User: The target is translation initiation factor IF-1 from Oceaniferula, possibly one domain of it.

Target sequence: MFDPPITTTGTINDTSRKPTYDVTLPNGKIIIGHLPKSQAPLREVLQSGDVVNLELTPYDLEKARIVGVVSSSDVTSDQAPA

Starting antibody Fv, with heavy (HC) and light (LC) chains each numbered sequentially: VH: QVQLQQSGADLVRPGASVKLSCTASGFTIDRNLMHWVKQRPEQGLEWIGRILPLIDDTKYAPKFQDKATLTADTSSNTAYLQLSSLTSEDTAVYYCGRFPPPDSWGQGTTLTVSS VL: DIVMTQSQKLMSTSVGDRVSITCKASQIISNYVAWYQQKPGQSPKPLIYLASNRHTGVPDRFTGSGSGTDFTLTINNVQSDDLADYFCLQEYNEVFTFGAGTKLELK

Folding the sequences together gives this model.
């Protein structure tokens, strides 16, 4: 069974139910990501294919906080931040 | 790697306006919240506000609402802080940053307001 | 605004000691706290995000703890390189606020 780290990245899959999002983890598992209050403006700009930073809680590995955007169109075309 | 490069030190007169810049590399600013912070000498840090560049969505701390204007140019990957009606109270180091994690800070821009 | 209170303005310590720097929020903010180190003439360096996660490159002698309103940055085995100002930042809502900072110095 998938046992993701406390923090990871994921790919936005579906934005139809914002401010919650289906997010695909690196292992292929789909979990629910949500935007915290401080990131609320991102609901207007997140799109399918965006890579985001996630934090998972130890008591519900099916849900994650979206804590930042790595960006699918990096200026340098380098890798996303850790 | 993520870097935020800020414009150089500036010396301006009271009553003027100034526009400070912050250019990002290693990520695009368009869909990231870009923040600005003020630090006066020997004092703590004050959050000025943030901008979401793609949609020009801004939020300011109440004390800066009539002092600061945040803008951005996504084509140059640069965020801007404009400060108006400058007084000696505006003499400070100004930082740009990407918050929350993973956090990145610019090197700071020293602004001196003097006759 | 959410007020972040660092009750200790100055702390004196010795190399090898364990120190704890506290930050108290004026309301429940879950774990939305970051900790920063700032040395004279430098920009703030991130240490801890989301209350307990170390940033890349931060030594494991720095640990963050707490949830709700009470947060702690603990430095085990203090080194001379750790002399700096330390401050917390709440990232709970759209309006961010900093603690006033705690200066760590050697005796």
């Amino acid at each position: 069974m998938f046992d993701p780290p406390i923090t990871t990245t994921g790919t936005i899959n579906d934005t139809s139910r914002k401010p919650t999002y289906d997010v695909t983890l690196p292992n292929g598992k789909i979990i629910i990501g949500h935007l915290p209050k401080s990131q609320a403006p991102l609901r207007e700009v997140l799109q399918s294919g965006d890579v985001v930073n996630l934090e998972l809680t130890p008591y519900d590995l099916e849900k994650a906080r979206i804590v930042g955007v790595v960006s699918s169109s990096d200026v340098t075309s380098d890798q996303a931040p850790a | 790697q993520v870097q935020l490069q800020q414009s150089g030190a500036d010396l301006v007169r009271p009553g003027a306006s100034v526009k400070l810049s912050c250019t990002a590399s290693g990520f695009t600013i368009d869909r990231n919240l870009m923040h600005w912070v003020k630090q006066r000498p020997e004092q703590g840090l004050e959050w000025i506000g943030r901008i979401l560049p793609l949609i020009d969505d801004t939020k300011y701390a109440p004390k800066f609402q009539d002092k600061a204007t945040l803008t951005a140019d996504t084509s140059s990957n640069t965020a801007y802080l404009q400060l108006s009606s400058l007084t000696s109270e505006d003499t400070a180091v100004y930082y740009c940053g990407r918050f929350p994690p993973p956090d990145s800070w610019g090197q700071g821009t020293t602004l001196t307001v003097s006759s | 605004d959410i007020v972040m209170t660092q009750s200790q303005k100055l702390m004196s310590t010795s190399v090898g000691d364990r120190v704890s720097i506290t930050c108290k929020a004026s309301q429940i903010i879950s774990n939305y706290v970051a900790w920063y180190q700032q040395k004279p003439g430098q920009s703030p360096k991130p240490l801890i995000y989301l209350a307990s996660n170390r940033h890349t490159g931060v030594p494991d002698r720095f640990t963050g703890s707490g949830s709700g309103t009470d947060f702690t940055l603990t430095i085990n085995n203090v080194q001379s390189d750790d002399l700096a100002d330390y401050f917390c930042l709440q990232e709970y809502n759209e309006v961010f606020t900093f603690g006033a900072g705690t200066k760590l110095e050697l005796k």

Expert: Every structure and binding outcome here is predicted, and none has been measured.

User: The first variant is HC L33→F/HC P102→Q/LC Y32→D. HC L33 rests on target Q39 and P41, HC P102 grazes target N53, and LC Y32 lies against target P36 and R65, hydrogen-bonding to the arginine. Is the effect on affinity positive, negative, or null?

Expert: Positive, as predicted, so this becomes the running best. HC F33 also reaches target L42, LC D32 forms a salt bridge with target R65, and HC Q102 still only grazes target N53. Some neighboring contacts rearrange. Fuller hydrophobic packing and the charge pair are plausible reasons, though this variant cannot separate them.

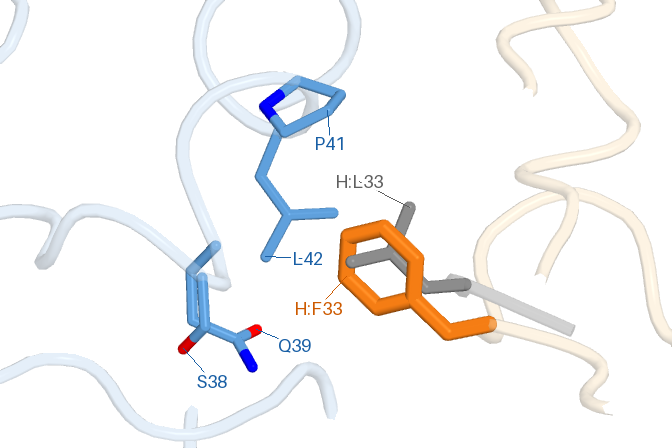
HC L33→F beside target Q39, P41 and L42, with the old side chain gray, the new one orange and target residues blue. The close-ups each come from a single predicted structure, whose polar contacts are dashed; some don't hold up in repeat predictions, and the text doesn't count them.

User: In CDR-H1, HC R31 touches target V45 and pairs with target D50, while LC N31 skims target P5, E55 and R65. Is binding worse or better with HC R31→K/LC N31→W?

Expert: Better in the model, and both mutations carry forward. HC K31 keeps those contacts, reaches target V69, and hydrogen-bonds to target Q47 and the V45 backbone. LC W31 packs against target P5, a natural pairing of aromatic and proline rings. Either mutation could be responsible.

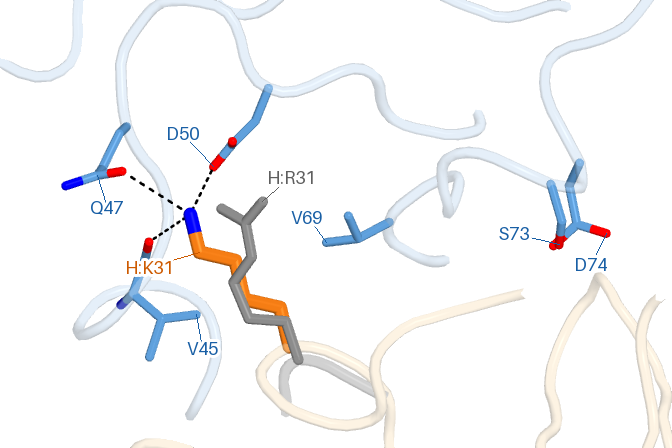
HC R31→K with target V45, Q47, D50 and V69.

User: Could HC K31→G/HC D57→Y/LC L50→K weaken the interaction? HC K31 makes the contacts just described, HC D57 rests on target P41, and LC L50 on target E55.

Expert: Yes, it likely weakens it greatly, and the running best stands. The model finds no reliable binding arrangement. Glycine cannot supply the lysine's salt bridge or side-chain hydrogen bonds, which may explain this, but the other mutations could contribute.

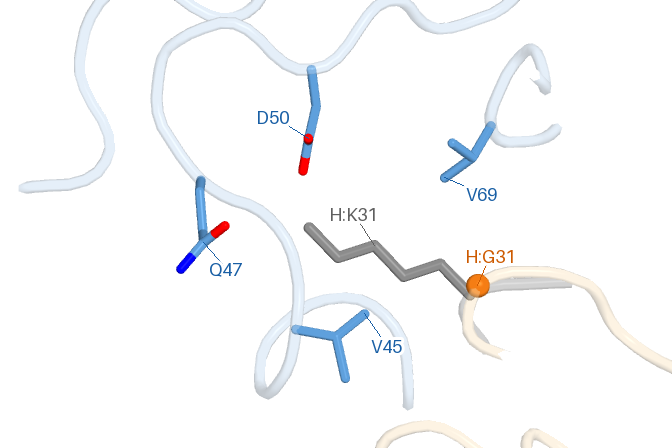
HC K31→G, laid onto the earlier design's pose, with target V45, Q47, D50 and V69.

User: LC S30 grazes target R65, LC D32 pairs with it, and LC S52 skims target P4 and P5. Is the effect of LC S30→I/LC D32→E/LC S52→G positive, negative, or null?

Expert: Null, by prediction, so none is kept. LC E32 retains the salt bridge and packs against target R65, while LC I30 and G52 make no lasting contact. Either acidic side chain seems able to serve the arginine.

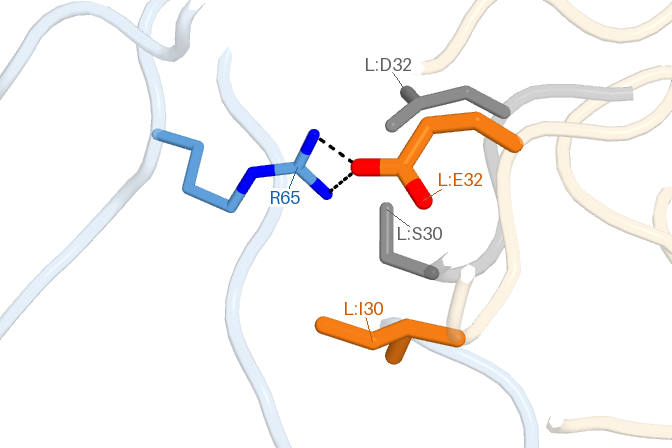
LC D32→E and LC S30→I near target R65.

User: In the running best, HC Q102 lies against target D74, and LC D32 pairs with target R65. Is binding worse or better with HC Q102→P/LC D32→Y?

Expert: Predicted binding is worse, so both are dropped. The pose shifts, LC Y32 rests on target P36 without the salt bridge, and HC P102 has no stable contact. Either loss might matter.

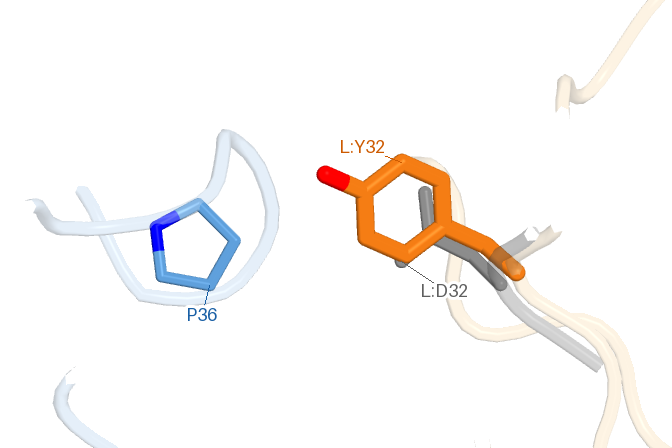
LC D32→Y near target P36, with the old binder laid onto the new pose.

User: Could HC Q102→P alone, replacing the glutamine against target D74, weaken the interaction?

Expert: Yes, it likely weakens it, so the glutamine stays. HC P102 makes no lasting contact, and HC P101 leaves target N53, while HC P100 settles on target Q39 and V67. A third consecutive proline probably constrains CDR-H3 as well as removing a polar side chain. This mutation could account for the previous loss, leaving the cost of LC D32→Y uncertain.

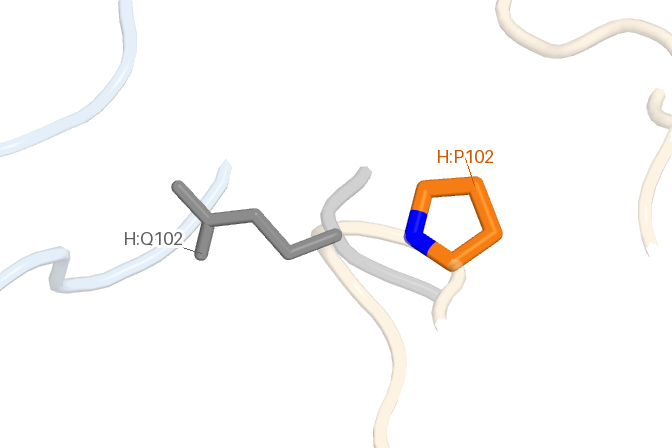
HC Q102→P, with the old binder laid onto the new pose and no target residue close enough to draw.

User: LC L50, in CDR-L2, rests on target E55. Is the effect of LC L50→Y positive, negative, or null?

Expert: The computed effect is null, and leucine stays. The tyrosine covers target E55 and V67, so there seems to be room for a ring but little reward for it.

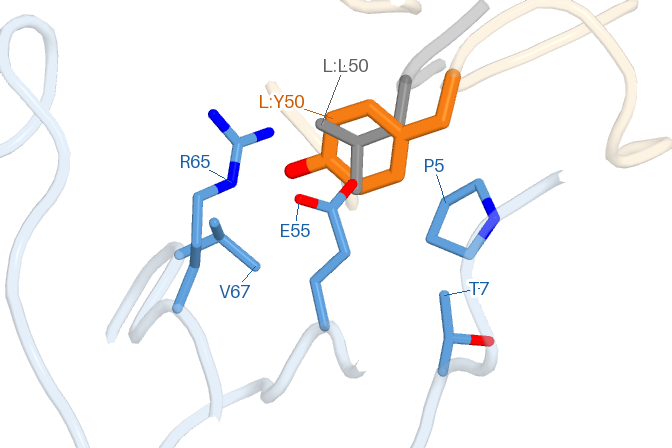
LC L50→Y with target P5, T7, E55, R65 and V67.

User: HC L52 sits on target P41, L42 and V45, LC D32 pairs with target R65, and LC N53 grazes target P5 and T7. Is binding worse or better with HC L52→F/LC D32→N/LC N53→P?

Expert: Far worse in the prediction, and the running best is unchanged. HC F52 touches the same helical patch, but the pose moves and HC K31 loses its bonds to target D50 and the V45 backbone. LC N32 offers target R65 only a hydrogen bond, and LC P53 skims target T7. The bulkier ring may displace the binder, although the lost charge or new proline could also be responsible.

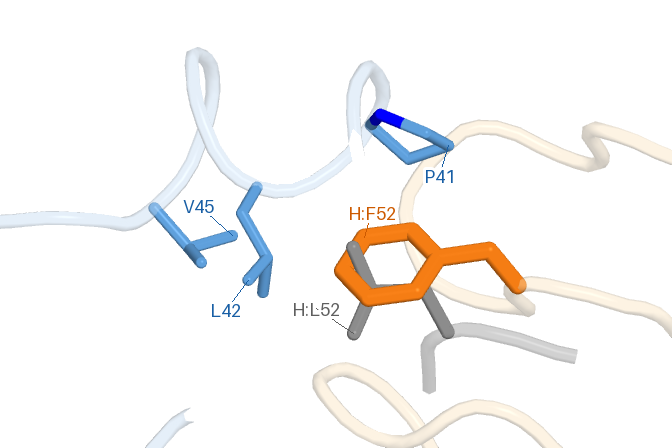
HC L52→F against target P41, L42 and V45.

User: LC S52 only brushes target P4 and P5. Could LC S52→T weaken the interaction?

Expert: Unlikely; it should stay similar, and the mutation is not kept. Threonine packs against target P4, and LC N53 gains a hydrogen bond to target T7. These contacts may be too peripheral to matter.

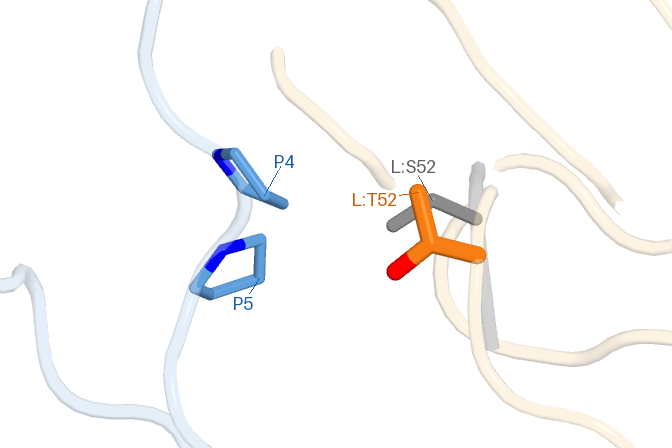
LC S52→T beside target P4 and P5.

User: HC N32, in CDR-H1, only just reaches target V69. Is the effect of HC N32→Q positive, negative, or null?

Expert: Positive in the model, making this the running best. HC Q32 hydrogen-bonds to the backbone of target V69, and HC Q102 gains a hydrogen bond to target N53. The extra methylene probably brings the amide within reach of the backbone.

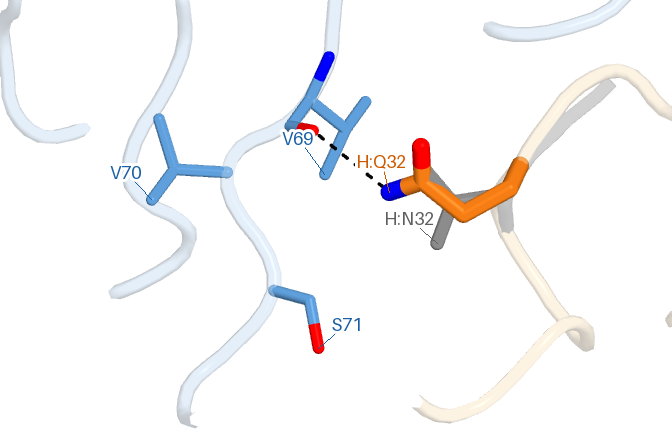
HC N32→Q with target V69, V70 and S71.

User: HC R50 grazes target P41, and LC V95 has no stable target contact. Is binding worse or better with HC R50→K/LC V95→P?

Expert: Neither; predicted binding is about the same, so neither is retained. HC K50 hydrogen-bonds to the backbone of target S38, but LC E91 loses its bond to that residue, perhaps an even trade. LC P95 stays out of contact.

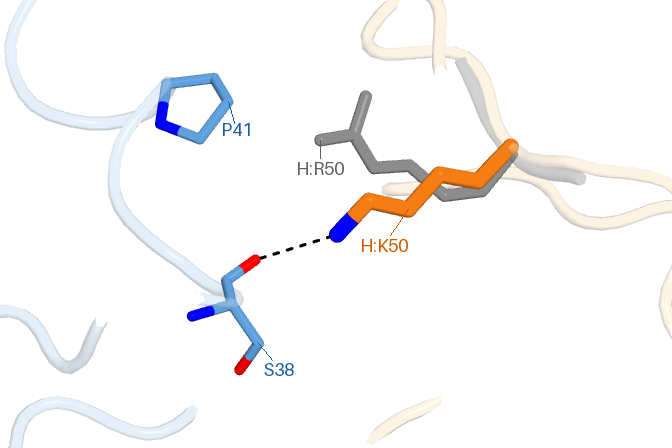
HC R50→K near target S38 and P41.

User: LC N53 skims target T7. Could LC N53→Q weaken the interaction?

Expert: Unlikely; it should stay similar, and asparagine remains. The glutamine packs against target T7, but lengthening this amide apparently adds little.

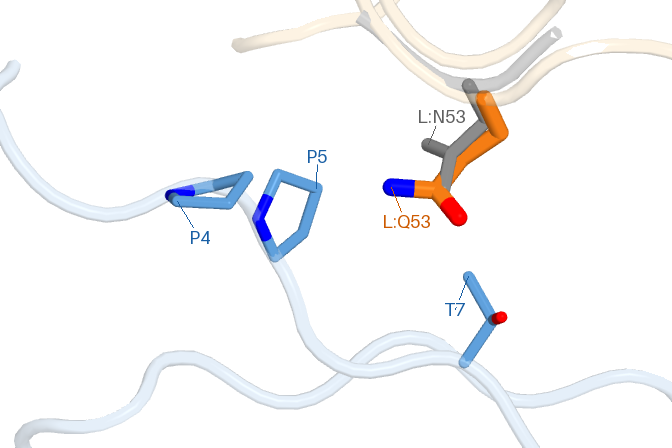
LC N53→Q with target P4, P5 and T7.

User: HC Q32 bonds to the target V69 backbone, HC Q102 bonds to target N53, and LC W31 lies on target P5 and T57. Is the effect of HC Q32→E/HC Q102→P/LC W31→N positive, negative, or null?

Expert: Strongly negative, by prediction, so the running best holds. HC E32 only brushes target V69 and V70, and HC P102 only brushes target N53. LC N31 trades the ring packing for hydrogen bonds to target E55 and R65. Glutamate lacks the amide's hydrogen-bond donor, which may matter, but the proline was already unfavorable alone and the blame cannot be divided.

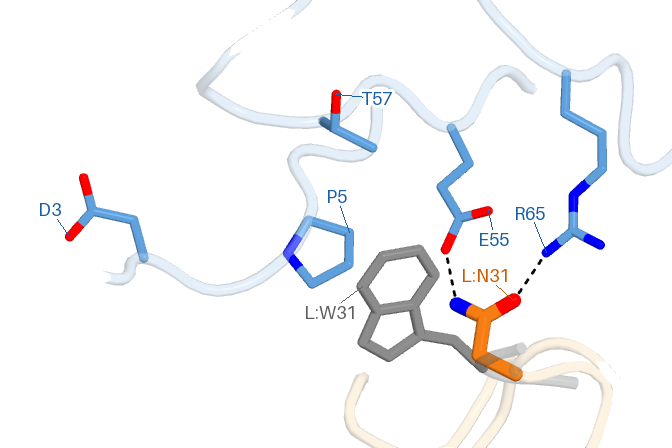
LC W31→N with target D3, P5, E55, T57 and R65.

User: HC I55 rests on target E44 and V45, and LC Y92 grazes target K37 and S38. Is binding worse or better with HC I55→R/LC Y92→D?

Expert: Worse in the model, and both are discarded. HC R55 touches the same residues, and LC D92 gains a salt bridge with target K37, so the contacts do not explain the loss. Possibly an exposed charge pair cannot repay the cost of placing arginine against a hydrophobic patch.

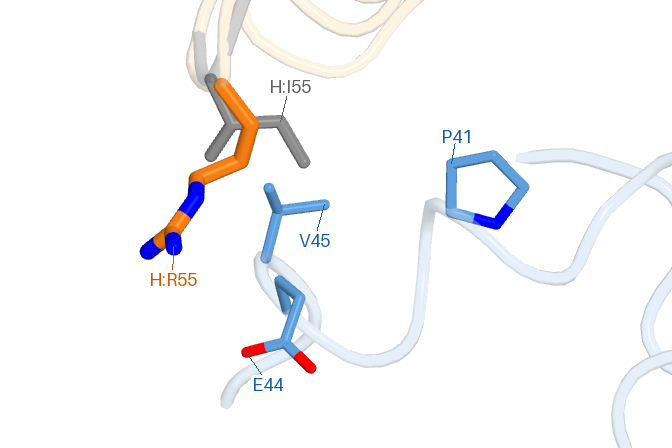
HC I55→R beside target P41, E44 and V45.

User: HC T28 skims target S71, and LC V95 makes no lasting contact. Could HC T28→S/LC V95→P weaken the interaction?

Expert: Unlikely; it should stay similar, and neither is adopted. HC S28 still skims target S71, and LC P95 remains out of contact. LC N53 gains a hydrogen bond to target T7 while HC Q102 loses its bond to target N53, with no apparent net effect.

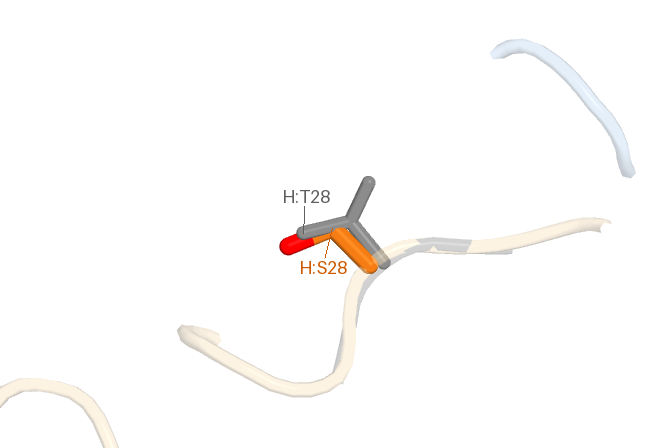
HC T28→S, with no target residue close enough to draw.

User: Which design is best overall?

Expert: The one carrying HC R31→K/HC N32→Q/HC L33→F/HC P102→Q/LC N31→W/LC Y32→D. It is predicted to bind far better than the start, with a confidently modelled interface.

Final sequence: VH: QVQLQQSGADLVRPGASVKLSCTASGFTIDKQFMHWVKQRPEQGLEWIGRILPLIDDTKYAPKFQDKATLTADTSSNTAYLQLSSLTSEDTAVYYCGRFPPQDSWGQGTTLTVSS VL: DIVMTQSQKLMSTSVGDRVSITCKASQIISWDVAWYQQKPGQSPKPLIYLASNRHTGVPDRFTGSGSGTDFTLTINNVQSDDLADYFCLQEYNEVFTFGAGTKLELK

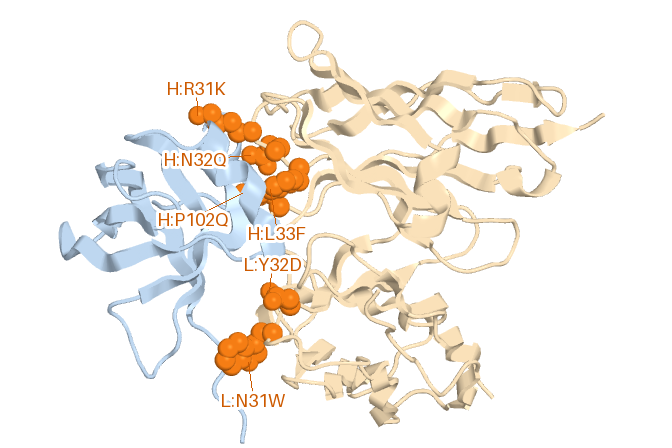
The whole final complex, with the target pale blue, the binder pale orange and side chains that differ from the start as orange spheres.

User: What does this target want from a binder?

Expert: The predictions favor hydrophobic cover for the helical patch at target P41, L42 and V45, supplied by HC F33, L52, L54 and I55. Around it they favor complementary charges: HC K31 for target D50, HC R98 for target D74, and an acid at LC 32 for target R65. Glutamines suit HC 32 and 102, reaching the target V69 backbone and target N53, and these positions have the clearest single-mutation support. LC W31 covers target P5 and T57, though its contribution is never isolated.

The predictions argue against proline at HC 102. Less certainly, because the mutations come in groups, they disfavor glycine at HC 31, glutamate at HC 32, phenylalanine at HC 52, arginine at HC 55 and losing the charge at LC 32. Extra contacts from LC 50, 52 and 53 bring no predicted gain.